# Reshaping a nanobody against the isomerase mll1393

The target is the uncharacterized isomerase mll1393 from Mesorhizobium japonicum.

Target sequence: MQTRNYLLYDVFTTERLAGNPLAVVLDCKGLDTIAMQAIAREFNLSETVFVLPPDNPKHKNRIRIFTPDYEMPFAGHPTVGSAIALAELAGESGAGIFVLEENIGPVRCAVSRHDGAAFAEFDLAKLPEPLQLEADPQAIGAALGLAPHEIGFENHRVAFWSAGVPYVTIPVANLEAAGRIRLDNQAWSELAPRKSEWAFASPYVYCRETVNHESAFHVRMIVPGTPSYEDPATGSAAAAFAGAIMHFDAPTDGISQLWIEQGLEMGRPSRIRLELTVQGGKLASARIGGHAVKVADGKLFI

Starting nanobody sequence: ELQLVESGGGLVQAGGSLTVSCAASGFTFSRYAMGWSRQAPGKERELVAGISSGGSTYYADTVKGRFTISRDNAKNTLYLQMNSLKPEDTAMYYCARLDYGRYDYPYFDYWGQGTQVTVSG

In silico complex, binder last:
Amino acid sequence: MQTRNYLLYDVFTTERLAGNPLAVVLDCKGLDTIAMQAIAREFNLSETVFVLPPDNPKHKNRIRIFTPDYEMPFAGHPTVGSAIALAELAGESGAGIFVLEENIGPVRCAVSRHDGAAFAEFDLAKLPEPLQLEADPQAIGAALGLAPHEIGFENHRVAFWSAGVPYVTIPVANLEAAGRIRLDNQAWSELAPRKSEWAFASPYVYCRETVNHESAFHVRMIVPGTPSYEDPATGSAAAAFAGAIMHFDAPTDGISQLWIEQGLEMGRPSRIRLELTVQGGKLASARIGGHAVKVADGKLFI
Amino acid sequence: ELQLVESGGGLVQAGGSLTVSCAASGFTFSRYAMGWSRQAPGKERELVAGISSGGSTYYADTVKGRFTISRDNAKNTLYLQMNSLKPEDTAMYYCARLDYGRYDYPYFDYWGQGTQVTVSG
Repeated sequence: MQTRNYLLYDVFTTERLAGNPLAVVLDCKGLDTIAMQAIAREFNLSETVFVLPPDNPKHKNRIRIFTPDYEMPFAGHPTVGSAIALAELAGESGAGIFVLEENIGPVRCAVSRHDGAAFAEFDLAKLPEPLQLEADPQAIGAALGLAPHEIGFENHRVAFWSAGVPYVTIPVANLEAAGRIRLDNQAWSELAPRKSEWAFASPYVYCRETVNHESAFHVRMIVPGTPSYEDPATGSAAAAFAGAIMHFDAPTDGISQLWIEQGLEMGRPSRIRLELTVQGGKLASARIGGHAVKVADGKLFI
Repeated sequence: ELQLVESGGGLVQAGGSLTVSCAASGFTFSRYAMGWSRQAPGKERELVAGISSGGSTYYADTVKGRFTISRDNAKNTLYLQMNSLKPEDTAMYYCARLDYGRYDYPYFDYWGQGTQVTVSG
């Protein structure tokens, strides 16, 4: 019988039992892919991370990221959570920059303290791009259980954006409207664009009104299905949403930092920081970041 | 109302061939990925083959090269052509509508009553 130590972190939160949970399995040299997949299925979290020695000795570690059913080349909250967990495990309390090797390639992570808690961020490998949306915005609102006047605010309109994973970005009037959405999966399947040949793109609902006054936007992201699943904190969607922000709000040149609140309605309050660097009226770079907090540790007997 | 109705099962000798089909109604068939699963006695249900809305296919390793999934969007019908059948292919075969739900992996959101395939010899 072999054992592996693991850590449980809640990511995109300073509070335990909120944010997006992550399992981090340590010392994974010698585990094969079948074993990693089985362990990820056992945890049954959005993702489980397996920590390996780096191929390049200048890098911090290699990590492999698994859903319960398949391996991912990269994912946002696992990167943030792993960066913080590995820094804390090493006793590193100050600001630092290191590289995590992921299947997509090396990811440079900045770890620091922000508001008295551990914070990590990374640059987007791909900036958001607009995609053609064929669906009627009124029909999209109806699929969420909303009336036509509840879709949109200011100059914001329904759009389709991707920074790798495409999302239908759906402005809604206020918190009351956002709180009432209920995805009609049948209606959504008839009108939604696809994110791949195998799946429909997910709705990313947002409004300017926020619960936390420090937040720039309140958002909800619902994965279509039977049943549907609401994600507590979605880094890839925040990355796509940067495109909508650039298009509709047109922030001025310089660096803007925005907090995006998510997960409040599903009971796991989360905060994602989006940093936009604007040059010549265009997005030059962007970062996704957030806090994470240790919840538990233990041993797997495998 | 959403329905998936399988047909074409039966008894076949090892090495033989059989086609099962699935009539779909109650949804826009052409917009969904579809698949075939099977369940042998005492075993868990397994995804055998899948076909995307655009025609890309997936096959379990146990059936690659022997089974062919296809769809006719005009007739709202899904097919599984099974060649070189083995006794271990004996199972109840279910037509399923596939979707990627939680965690971006495929799952069955609807399935039919099934059609029995029995391979003898």

Every structure and outcome here is a model's prediction, and none comes from an experiment.

## 1. L98V

Binder L98, in CDR3 (numbering runs sequentially along each chain), has no lasting contact with the target. What does L98V do to engagement?

Probably nothing, by prediction, so the parent sequence stays. Valine only grazes target W198, and a smaller hydrophobic side chain seems to offer no advantage.

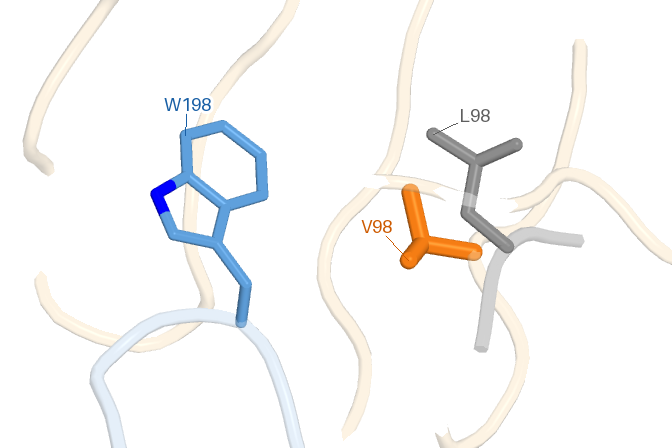
L98V beside target W198, with the old side chain gray, the new one orange and the target blue. Each close-up shows one of several predicted models, with close polar atoms joined by dashes; some don't hold up in repeat predictions, and the text doesn't count them.

## 2. L98D

Does swapping that same idle leucine for aspartate, L98D, cost affinity?

No, predicted affinity rises greatly, and this mutant becomes the parent sequence. D98 merely brushes target R194 and W198, but the pose shifts: binder D99 gains target G225 and the T226 backbone, and binder Y58 meets target W198, while some other contacts lapse. A polar side chain near the arginine may permit better seating.

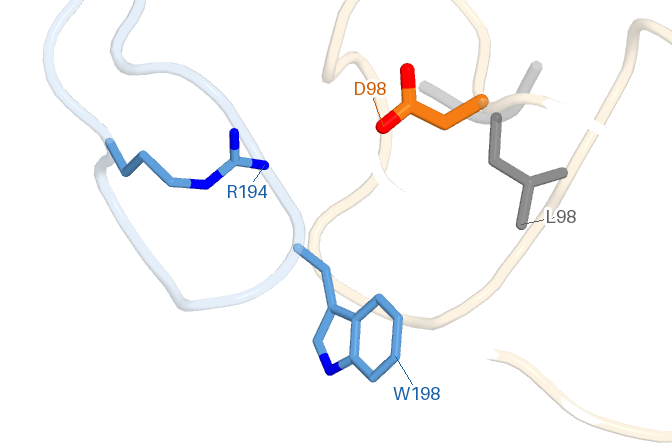
L98D with target R194 and W198.

## 3. T28K, G50S and Y107K

Binder T28 hydrogen-bonds to target E190, binder G50 grazes target W198, and binder Y107 now has no stable partner. With T28K, G50S and Y107K, is binding tightened or loosened?

Seemingly neither, in the model, and the swaps are dropped. K28 rests against E190 and K107 stays free. S50 meets W198 as binder Y58 leaves it, perhaps an even trade.

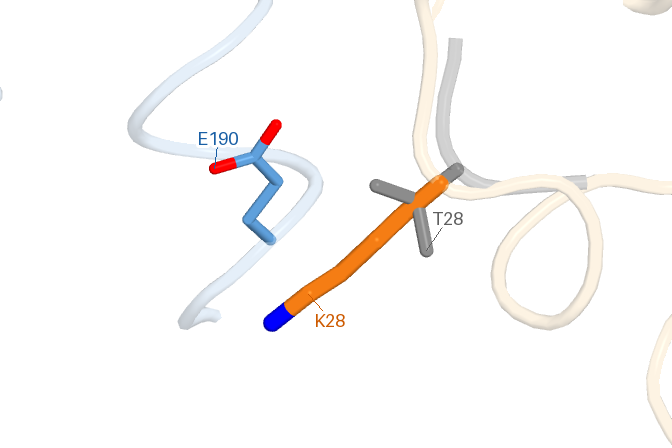
T28K with target E190.

## 4. D99S and Y107K

Binder D99 lies against target G225 and hydrogen-bonds to the backbone and side chain of T226, while binder Y107 is unengaged. After D99S and Y107K, does the nanobody bind more or less avidly?

Apparently neither; predicted binding is unchanged, as is the parent sequence. S99 keeps the backbone bond, and K107 forms a salt bridge with target D69, which may offset the lost contacts.

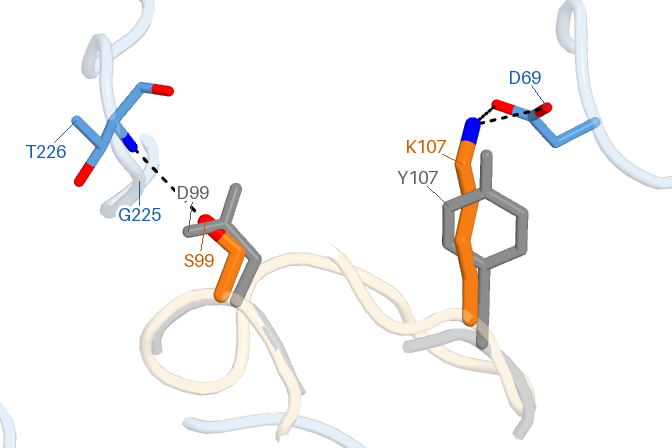
D99S and Y107K with target D69, G225 and T226.

## 5. D98S and Y107S

Binder D98 skims target R194 and W198, and binder Y107 holds nothing steadily. What do D98S and Y107S mean for engagement?

Slightly stronger engagement is predicted, making this the parent sequence. Neither serine settles on the target, so contacts do not explain the gain.

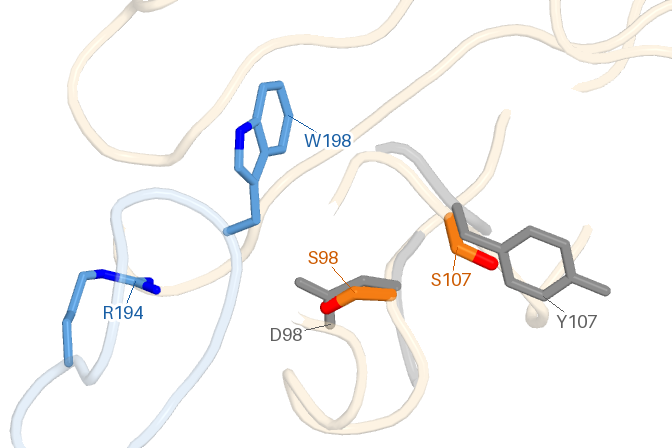
D98S and Y107S with target R194 and W198.

## 6. S98D and D104N

Binder S98 has no partner, while binder D104 leans on target K195 and hydrogen-bonds to S196. Does the S98D, D104N mutant lose affinity?

No, computed affinity is preserved, though the swaps are not kept. D98 again brushes target R194 and W198. N104 meets target Y70 and retains the S196 bond, suggesting that an amide can stand in for this acid.

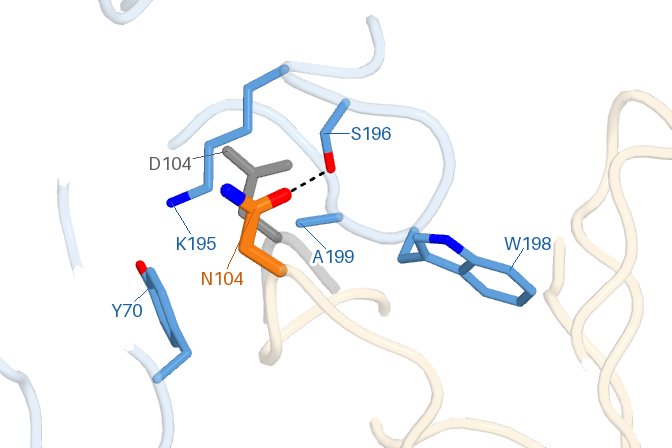
D104N with target Y70, K195, S196, W198 and A199.

## 7. R97K and S98G

Neither R97 nor S98 of the binder touches the target consistently. With R97K and S98G, is binding tightened or loosened?

Greatly loosened, by the look of the prediction, so the parent sequence stands. The new residues make no steady contact either, but binder D99 loses target G225 and the T226 backbone. Glycine's flexibility or the loss of arginine's support may unsettle CDR3; this mutant cannot separate the two.

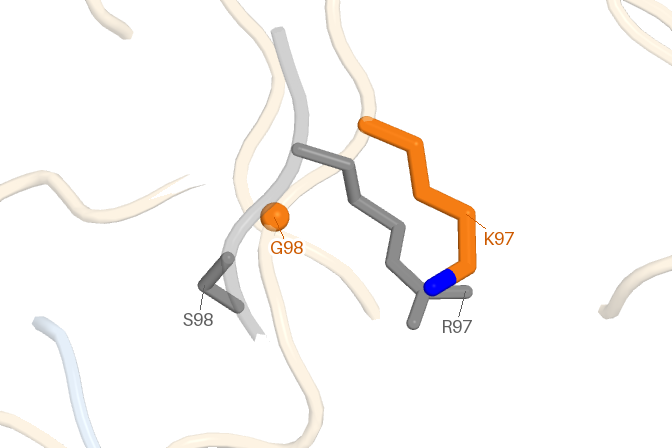
R97K and S98G, with no target residue near enough to draw.

## 8. S98D, R102K and S107K

Binder R102 touches target G225 and hydrogen-bonds to the P227 backbone, while binder S98 and S107 are free. After S98D, R102K and S107K, is binding more or less avid?

Apparently neither, as modelled, and nothing is carried forward. K102 keeps G225 but loses the hydrogen bond, while D98 and K107 graze target W198 and D69, respectively. Gains elsewhere, including a bond from binder S52 to target E197, may compensate.

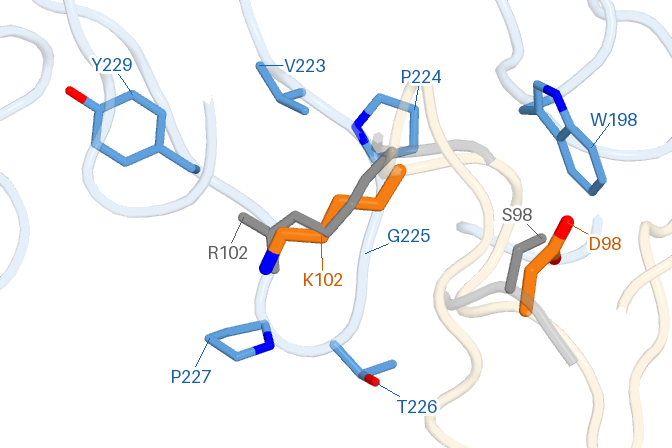
R102K and S98D with target residues including W198, G225 and P227.

## 9. S98E and S107K

Binder S98 and S107 still lack partners. How should S98E and S107K affect engagement?

Probably slightly stronger engagement, the model says, and this becomes the parent sequence. E98 forms a salt bridge with target R194, while K107 finds no stable contact. Glutamate is a methylene longer than aspartate, which plausibly provides the reach, though the two swaps share the credit here.

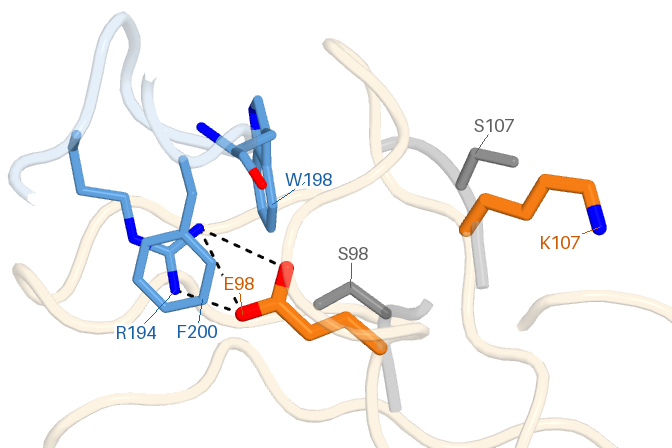
S98E and S107K with target R194, W198 and F200.

## 10. E98Q

Binder E98 pairs with target R194. Does the E98Q mutant lose affinity?

Yes, predicted affinity falls, and glutamate stays. Q98 loses the salt bridge and only skims target W198, while binder R31 now sits close to the like-charged target R194. Because glutamine is nearly glutamate's size, this lone swap suggests that the negative charge matters in this setting.

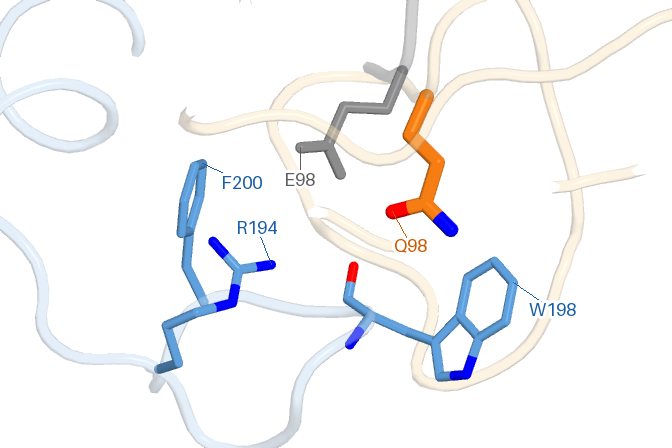
E98Q with target R194, W198 and F200.

## 11. F27Y, T28K and E98D

In the binder, F27 has no regular contact, T28 bonds to target E190, and E98 pairs with target R194. With F27Y, T28K and E98D, is binding tightened or loosened?

Loosened, the prediction suggests, so the swaps are discarded. Y27 stays unengaged, K28 touches E190 without the hydrogen bond, and D98 loses the bridge. Binder K107 gains one to target D69, but CDR3 packs less against target G225 and T226, which may contribute to the decline.

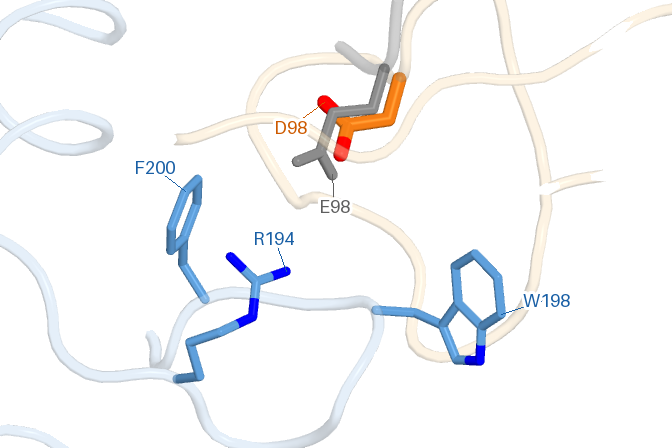
E98D with target R194, W198 and F200.

## 12. T28K, E98D and D109G

Binder T28 and E98 hold target E190 and R194, while binder D109 has no steady target partner. After T28K, E98D and D109G, does the nanobody bind more or less avidly?

Far less avidly, it seems from the model; the parent sequence remains. The E190 bond and R194 bridge go, the pose shifts, and binder D99 loses its packing against target G225 and T226 and its backbone bond. D109 may brace the base of CDR3 in a way glycine cannot.

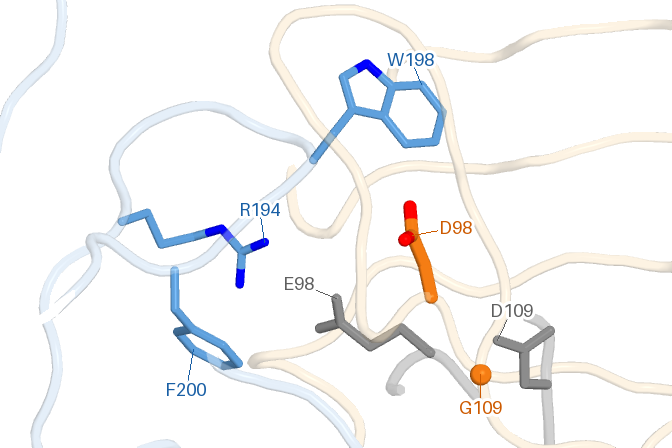
E98D and D109G with target R194, W198 and F200.

## 13. T28K, E98D and D99N

Binder T28 and E98 start with those same partners, and binder D99 grips target G225 and T226. What follows for engagement from T28K, E98D and D99N?

Probably no change, by prediction, and the parent sequence is retained. The E190 bond and R194 bridge go again, but N99 keeps G225 and the T226 backbone bond. Since T28K and E98D are tolerated here, suspicion for the previous two losses falls on F27Y and D109G, unless N99 is compensating.

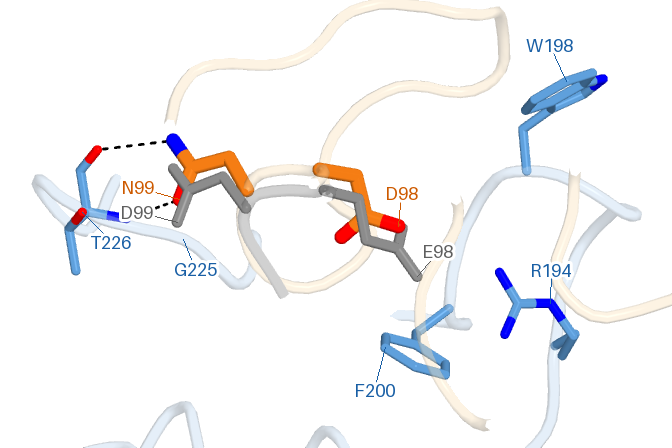
D99N and E98D with target R194, W198, F200, G225 and T226.

## 14. G50A and E98D

Binder G50 just reaches target W198, and binder E98 bridges to target R194. Does the G50A, E98D mutant lose affinity?

No, modelled affinity holds, and the swaps are not adopted. A50 presses against W198 as binder Y58 leaves it, and D98 only grazes that ring. A new salt bridge from binder K107 to target D69 may make up for the one lost.

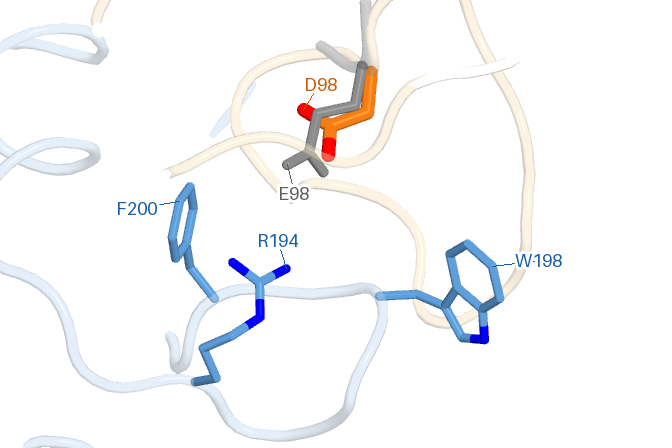
E98D with target R194, W198 and F200.

## What this target wants

The best design is mutant 9. It differs from the start by L98E and Y107K and is predicted to bind far better, with a confidently modelled interface.

Final sequence: ELQLVESGGGLVQAGGSLTVSCAASGFTFSRYAMGWSRQAPGKERELVAGISSGGSTYYADTVKGRFTISRDNAKNTLYLQMNSLKPEDTAMYYCAREDYGRYDYPKFDYWGQGTQVTVSG

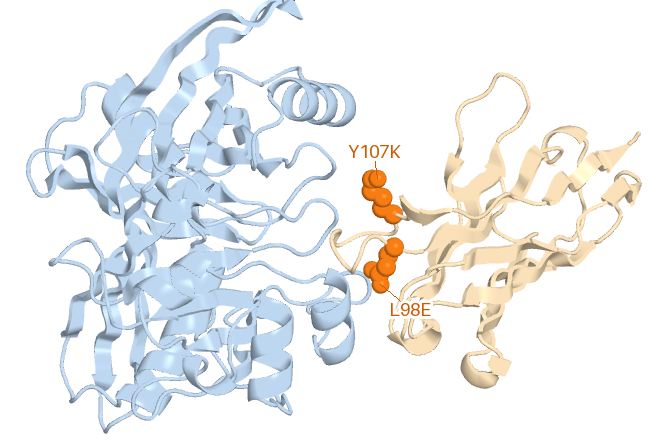
The whole final complex, with the target pale blue, the binder pale orange and the changed side chains as orange spheres.

The predictions favor a polar side chain over leucine or valine at binder position 98. Glutamate reaches target R194, although aspartate can match it alongside other swaps. Serine also serves, while glutamine falls short of glutamate.

They also favor keeping binder position 99 against target G225 and hydrogen-bonded to the T226 backbone. These contacts appear with the large gain and vanish in both large losses. Aspartate, asparagine and serine can all supply the bond.

Elsewhere, binder T28, R31 and Y32 offer hydrogen bonds around target S189 and E190. Binder A33, S52, Y58 and P106 surround target W198, binder Y105 covers target D69 and Y70, and an acid or amide at binder position 104 bonds to target S196. Most of these positions go unvaried, so their preferences remain open.

The swaps tried at binder positions 28, 50, 102 and 107 appear tolerated in combination. The predictions counsel caution with F27Y, and above all disfavor the mutants that put glycine at 98 or 109, near the base of CDR3, where residues with little target contact may position those that carry the interface.